Researcher: The target is HypA, a bacterial hydrogenase maturation factor that helps deliver nickel to hydrogenase enzymes. The site joins a helix to the edge of a strand, and it mixes greasy side chains with charges of both signs. A binder has to bury the first and pair with the second. Here a nanobody attempts it, numbered straight along its chain.

Target sequence: MHEVGITRSIIEIAERSARDQGASKILSVTVEIGALSGVMAEAVEFCFEACSCGTFLEGATLIIEQIAGRGRCRECGTEAAIDTFTFACPACGEFALDRLQGDELRIREMEID
Starting nanobody: QVQLQESGGGLVQPGGSLRLSCAASGDIDSNYAMGWYRQAPGHQRELVAVKTSDGIAVYTESVKGRFTISRDNARKMVYLQMNSLKPEDTAVYYCNAILYINRIWLDSDRSYWGQGTQVTVSS

Here is the predicted structure of the unmutated complex.
């Protein structure tokens, strides 16, 4: 499952960072997941407990901050909420939307013991 | 531990070019994205460009088409070619290395930074 691989990668990054700081236990991890990222936050949450077993993140709190998709039209300058199926500017109809946010997939914060 | 050392900064006239270099040493591998941030006096540090070991490059909008990031993984080097320089590009430029695995970034505040190299664009 796609989100199992994402969840394992989150754990790998967090463990490497904690190890570099001389820690062996992580208390919480905060992850930003954009609506346009192709990653479902609920699936990551579902996988996390099982994937974290036996790792530095075992028993840790996973905090997911979901980031809404937003775009701006290069032609008319309109900013709008967008999703993965939004291709044309809702105001002028041009295929000129630039993504302002919603592609996020990152660890924003970690609390280490 | 990872250490980063920048070089190549200096004084240049508007419209000129500079090439920044960053040498990495220590436990850096292909799971690091490497890049450049800059900070002008009185401003927050901002992203300029970042490149993954597999070739994905991202630039801030104000430098697109003028700056090119490149990377030599074997020598653990990253470069920033800066063309058509403008006075607003004046800043201390910092090399940065951050974990990047399977599209996932660690926040830059938990990454490695160089000491910085000054770039001044003035006539």
């Amino acid at each position: 499952m796609h989100e199992v691989g994402i969840t394992r990668s989150i754990i790998e990054i967090a463990e490497r960072s904690a190890r570099d700081q001389g820690a062996s236990k992580i208390l919480s991890v905060t992850v930003e997941i954009g609506a346009l990222s192709g990653v479902m936050a609920e699936a990551v949450e579902f996988c996390f407990e099982a994937c974290s077993c036996g790792t530095f993140l075992e028993g840790a709190t996973l905090i997911i901050e979901q980031i809404a998709g937003r775009g701006r039209c290069r032609e008319c300058g309109t900013e709008a909420a967008i999703d993965t199926f939004t291709f044309a500017c809702p105001a002028c109809g041009e295929f000129a939307l630039d993504r302002l946010q919603g592609d996020e997939l990152r660890i924003r914060e970690m609390e280490i013991d | 531990q990872v250490q980063l050392q920048e070089s190549g900064g200096g004084l240049v006239q508007p419209g000129g070019s500079l090439r920044l270099s960053c040498a990495a040493s220590g436990d850096i591998d292909s799971n690091y994205a490497m890049g450049w941030y800059r900070q002008a006096p009185g401003h927050q540090r901002e992203l300029v460009a970042v490149k993954t070991s597999d070739g994905i490059a991202v630039y801030t909008e104000s430098v697109k088409g003028r700056f090119t990031i490149s990377r030599d993984n074997a020598r653990k080097m990253v470069y920033l070619q800066m063309n058509s320089l403008k006075p607003e590009d004046t800043a201390v430029y910092y090399c940065n290395a951050i974990l990047y695995i399977n599209r996932i970034w660690l926040d830059s505040d938990r990454s490695y930074w160089g000491q910085g190299t000054q770039v001044t664009v003035s006539s």

What holds them together at the outset?

Modeller: Mostly the nanobody's CDR3 loop. Its L99, I101, I104 and L106 cover a greasy strip made by the target's I6, I10, I13, L105 and I107. W105 and D107 pair backbone to backbone with the target's strand. In CDR1, binder D29 forms a salt bridge with target R16. All of this is computed, not measured: both the structures and the effect given for each mutation rest on a prediction model's score for the interface.

Researcher: Start late in CDR3, where binder R110 hydrogen-bonds to the backbone of target M110. Would you expect R110A to loosen this binder's hold on the target?

Modeller: Yes, the predicted hold loosens, so the baseline keeps R110. The arginine's hydrogen bond disappears, and A110 only just reaches target S17. Probably alanine is too short to replace what the long side chain did.

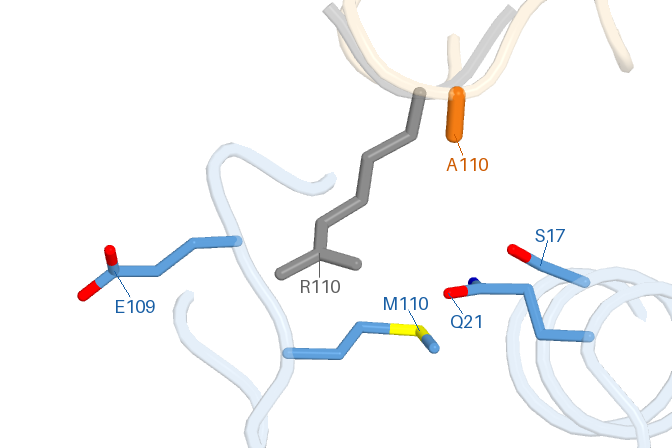
R110A, with the old side chain in gray, the new one in orange and target residues S17, Q21, E109 and M110 in blue. Each close-up shows one of several predicted models, with close polar atoms joined by dashes; only those that persist from model to model count as bonds in the text.

Researcher: Next, the middle of CDR3, where I101 sits against target S9, E12 and I13. Would the I101T variant bind the target less well than the baseline?

Modeller: Yes, much less well by prediction, and I101 stays. The model no longer finds a placement it trusts, so there are no new contacts to read. Threonine is smaller and more polar than isoleucine, which may suit a spot beside I13 poorly.

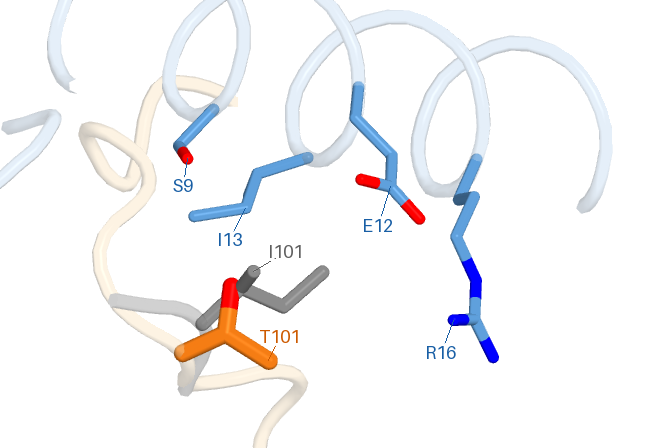
I101T, laid onto the earlier design's pose, near target residues S9, E12, I13 and R16.

Researcher: L99 opens the CDR3 contact, resting on target I13 and R16. Would L99Y be a gain or a loss for binding to the target?

Modeller: A loss, and a large one in the predictions; the baseline is unchanged. Leucine's contacts have no reliable counterpart, because the variant's pose is uncertain. Tyrosine is both bulkier and more polar, and either could be the problem.

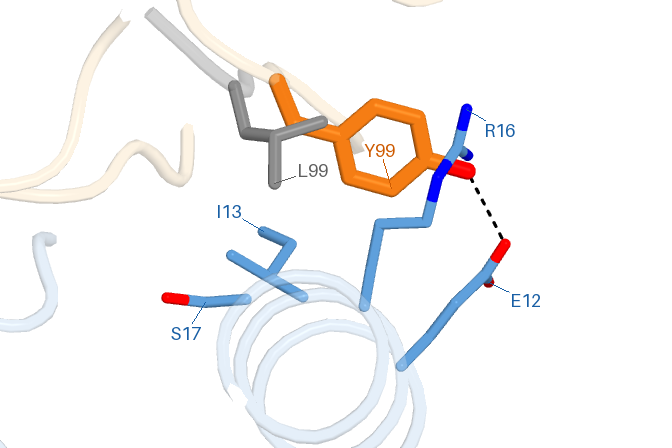
L99Y beside target residues E12, I13, R16 and S17.

Researcher: Phenylalanine would separate those two. Consider L99F. Does it raise, lower, or preserve binding to the target?

Modeller: It lowers predicted binding, again by a wide margin, so L99 remains. Once more the model cannot place the complex with confidence. Phenylalanine lacks the hydroxyl, so polarity alone doesn't explain the pair of results; the size or shape of an aromatic ring is the likelier trouble.

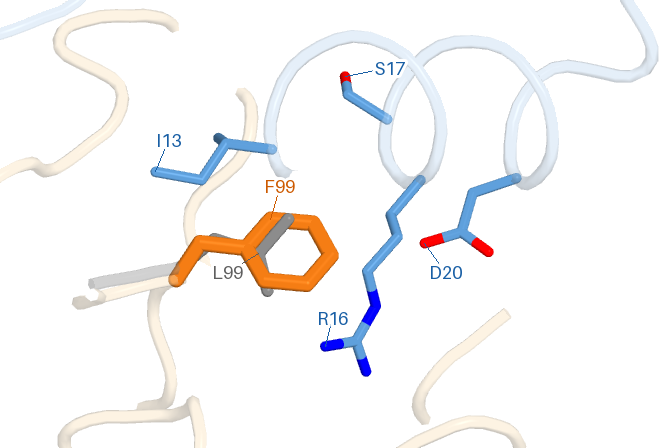
L99F beside target residues I13, R16, S17 and D20.

Researcher: S111, near the end of CDR3, has no lasting contact with the target. How does S111G change affinity for the target?

Modeller: It probably raises it, and G111 enters the baseline. The contacts don't explain why: glycine touches the target no more than serine did. Glycine does give a backbone more freedom, which might help the loop settle, but that is a guess.

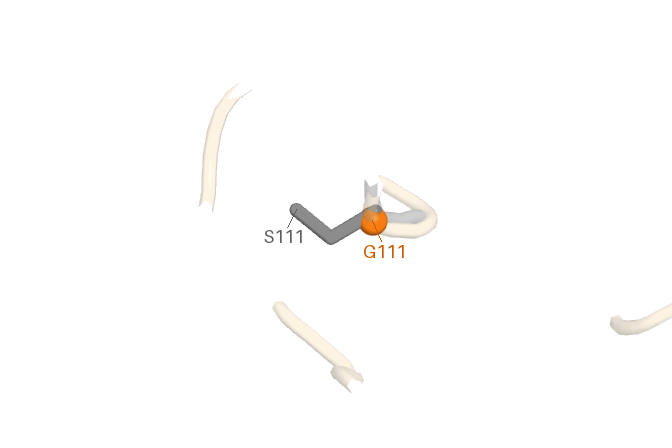
S111G, with no target residue close enough to be drawn.

Researcher: Back to the greasy strip. I104 lies among target I6, S9, I10, I13 and L105. What happens to binding of the target when the binder carries I104V?

Modeller: Binding probably stays level, and the baseline keeps I104. V104 touches the same five residues. Elsewhere I101 picks up S9, while R110 loses its bond to the backbone of target M110. Valine is only slightly smaller and just as greasy, which would fit so small an effect.

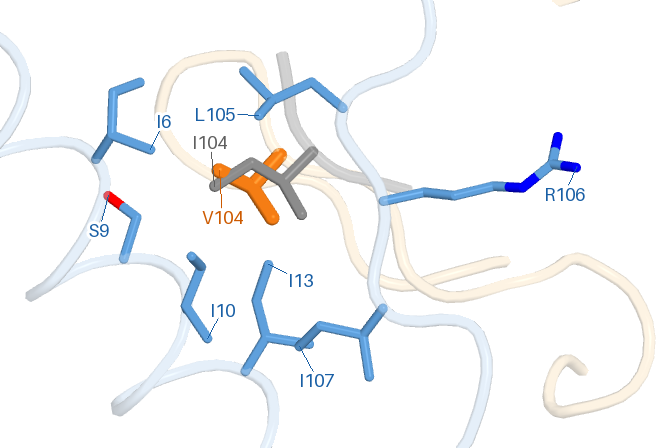
I104V among target residues I6, S9, I10, I13, L105, R106 and I107.

Researcher: S30 is in CDR1, with no steady contact. Would you expect S30L to loosen this binder's hold on the target?

Modeller: No, the predicted hold is about the same, and S30 stays. L30 finds no steady partner on the target either, so the added greasy bulk has nothing there to work on.

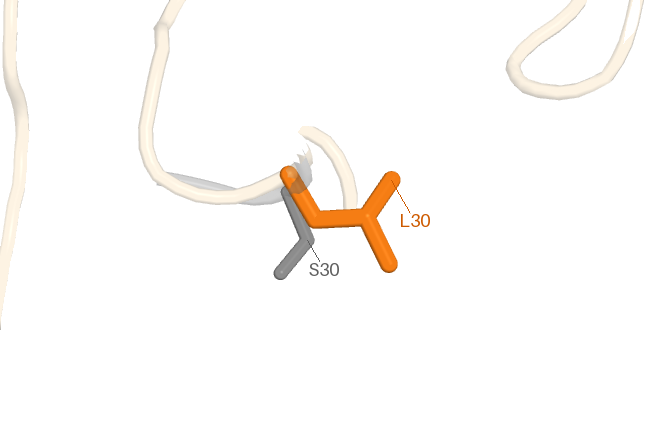
S30L, with no target residue close enough to be drawn.

Researcher: In CDR3, R103 hydrogen-bonds to the backbone of target S37 and lies against L105. Would the R103G variant bind the target less well than the baseline?

Modeller: Yes, less well by prediction, so R103 stays. The bond to S37 is gone and G103 has only a slight touch on L105. With no side chain, glycine can replace neither contact.

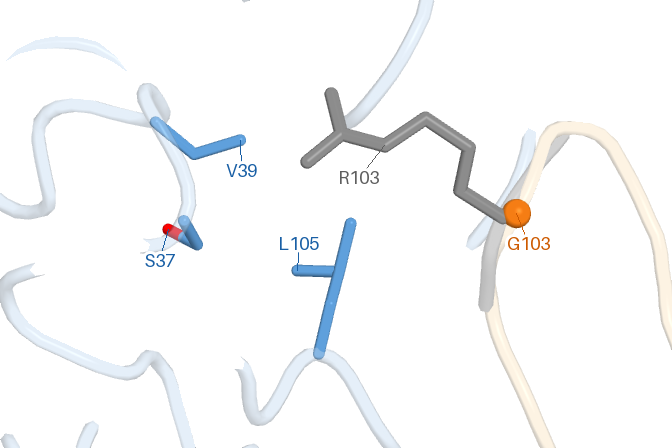
R103G near target residues S37, V39 and L105.

Researcher: Then fill the space with a ring instead. Would R103Y be a gain or a loss for binding to the target?

Modeller: A loss, predicted to be large, and the baseline holds. No trustworthy pose emerges, so the fate of the S37 and L105 contacts is unknown. Tyrosine has bulk but no positive charge, and a rigid ring may be harder to fit here than a flexible arginine.

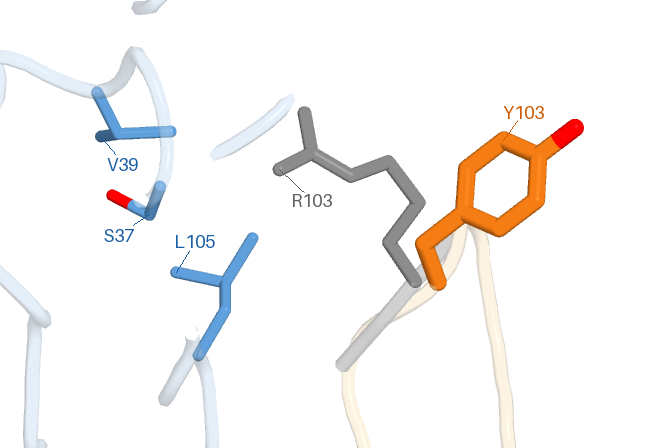
R103Y near target residues S37, V39 and L105.

Researcher: Return to R110, this time with a larger greasy replacement than alanine. Consider R110L. Does it raise, lower, or preserve binding to the target?

Modeller: It raises predicted binding, and L110 joins G111 in the baseline. The bond to the backbone of target M110 is given up, but L110 rests against target E109, and I104 now also reaches I107. Leucine has reach that alanine lacks, which may be why one replacement is favored and the other isn't.

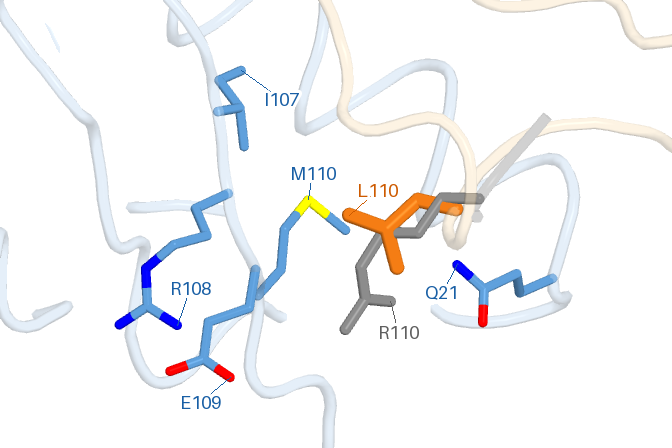
R110L near target residues Q21, I107, R108, E109 and M110.

Researcher: N31 in CDR1 just grazes target R16, and the acidic E12 is nearby. How does N31D change affinity for the target?

Modeller: It probably raises it, and D31 is carried forward. The new aspartate forms a salt bridge with R16, though it also sits close to E12, a like charge. The likely reading is that the attraction to R16 outweighs that repulsion.

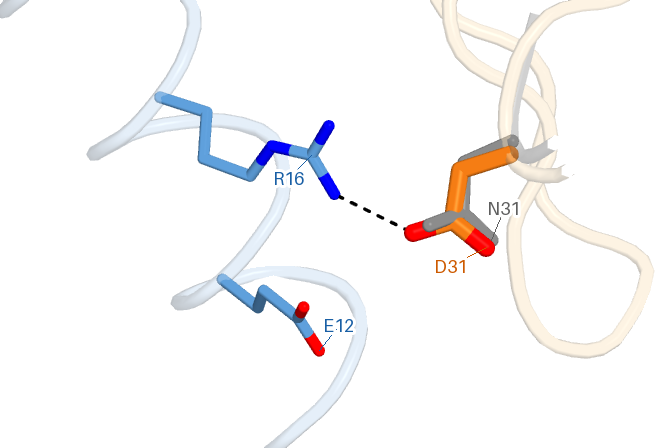
N31D between target residues E12 and R16.

Researcher: Its neighbor Y32 makes only light contact with target R16 and D20. What happens to binding of the target when the binder carries Y32N?

Modeller: Binding probably deteriorates, and badly, so Y32 stays. N32 has no steady contact, the whole pose shifts, and binder Y112 no longer packs against D20. Such light contacts don't account for so large a drop; the tyrosine may matter more for supporting the binder's own loops.

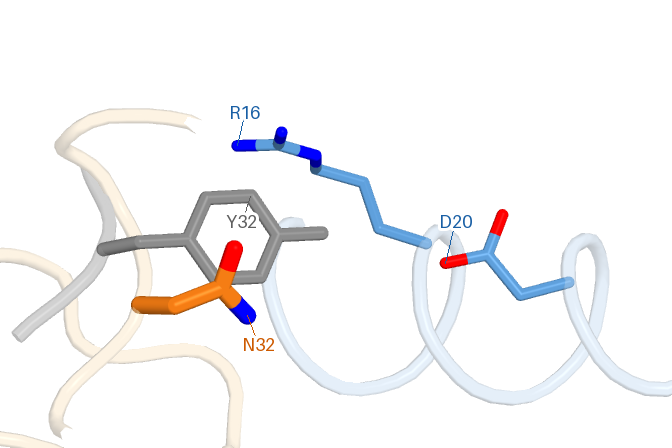
Y32N near target residues R16 and D20.

Researcher: Now test the charge at position 31. Would you expect D31V to loosen this binder's hold on the target?

Modeller: Yes, it loosens greatly in the predictions, and D31 is kept. The model has no dependable pose for the variant. Valine would escape the repulsion from E12, but it cannot form a salt bridge with R16, and a greasy side chain is probably a poor neighbor for those charges.

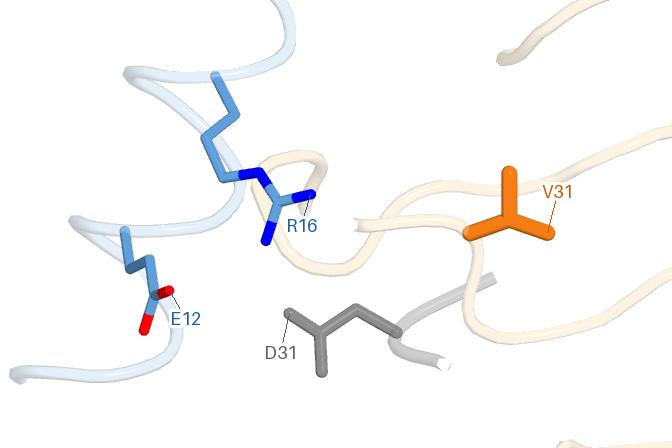
D31V, laid onto the earlier design's pose, near target residues E12 and R16.

Researcher: Y112, at the end of CDR3, both hydrogen-bonds to target D20 and packs against it. Would the Y112F variant bind the target less well than the baseline?

Modeller: No, about as well by prediction, and the baseline keeps Y112. F112 loses the hydrogen bond but still packs on D20. That suggests the bond adds little here.

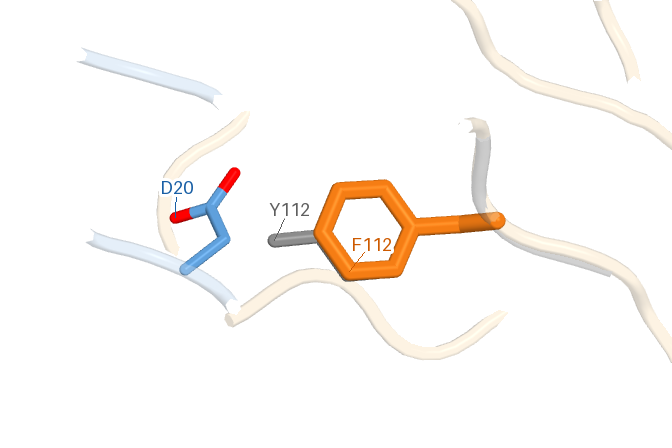
Y112F beside target residue D20.

Researcher: I101 now packs on target E12 and I13. Glutamine could add hydrogen bonds there. Would I101Q be a gain or a loss for binding to the target?

Modeller: A loss, by prediction, so I101 remains. Q101 does hydrogen-bond to S9 and E12, and it packs on S9 and I13. Binder D27 also gains a salt bridge and a backbone hydrogen bond to R16, though it comes near the like-charged D20, while D31 is no longer close to E12. More contacts, yet weaker modelled binding: a polar side chain probably pays too much to be buried at this spot.

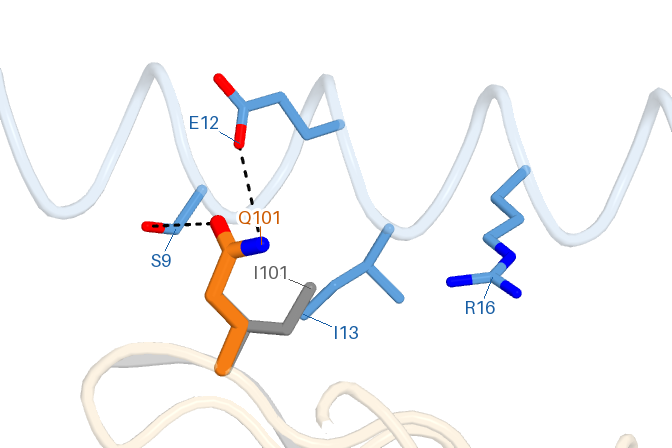
I101Q near target residues S9, E12, I13 and R16.

Researcher: I104 has I107 among its neighbors now. Consider I104Y. Does it raise, lower, or preserve binding to the target?

Modeller: It lowers predicted binding severely, and I104 stays. The variant has no pose worth trusting. Tyrosine is far larger than isoleucine and carries a hydroxyl, so it probably doesn't fit a greasy spot that valine fills easily.

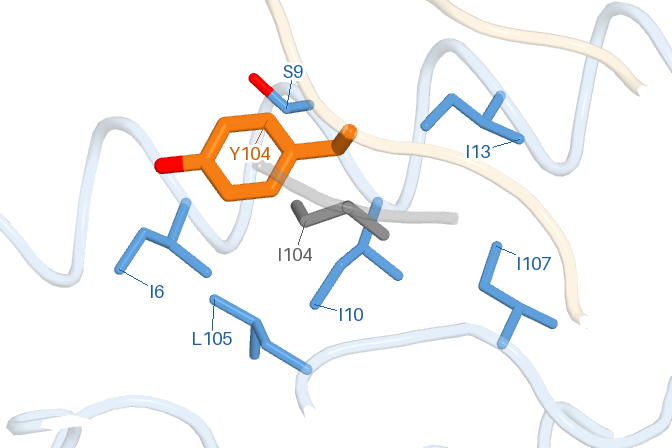
I104Y among target residues I6, S9, I10, I13, L105 and I107.

Researcher: So which design is best overall?

Modeller: The baseline as it now stands, the start plus N31D, R110L and S111G. It is predicted to bind far better than the start.

Best design: QVQLQESGGGLVQPGGSLRLSCAASGDIDSDYAMGWYRQAPGHQRELVAVKTSDGIAVYTESVKGRFTISRDNARKMVYLQMNSLKPEDTAVYYCNAILYINRIWLDSDLGYWGQGTQVTVSS

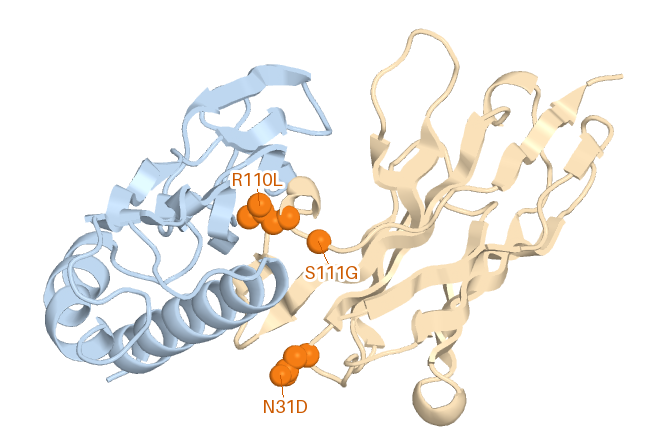
The whole final complex, target in pale blue and binder in pale orange, with the side chains that differ from the start as orange spheres.

Researcher: What does this target want from a binder?

Modeller: The predictions favor a compact, greasy CDR3 core. Position 99 wants leucine rather than an aromatic ring, 101 wants isoleucine rather than a polar side chain, and 104 accepts isoleucine or valine but not tyrosine. At 103, keep arginine for S37 and L105; neither glycine nor tyrosine replaces it. At 110, leucine is favored over arginine, and alanine falls short.

Around R16, the predictions favor acid: D31 improves on asparagine, and valine there is costly. D29 pairs with R16 too, but was never varied. Keep Y32, although its contacts don't show why it matters. At 112, the aromatic ring seems to be enough. Glycine at 111 is favored for reasons the contacts leave open, and position 30 looks indifferent, at least to leucine. Above all, avoid oversized or polar side chains in the greasy strip, even when they promise extra hydrogen bonds.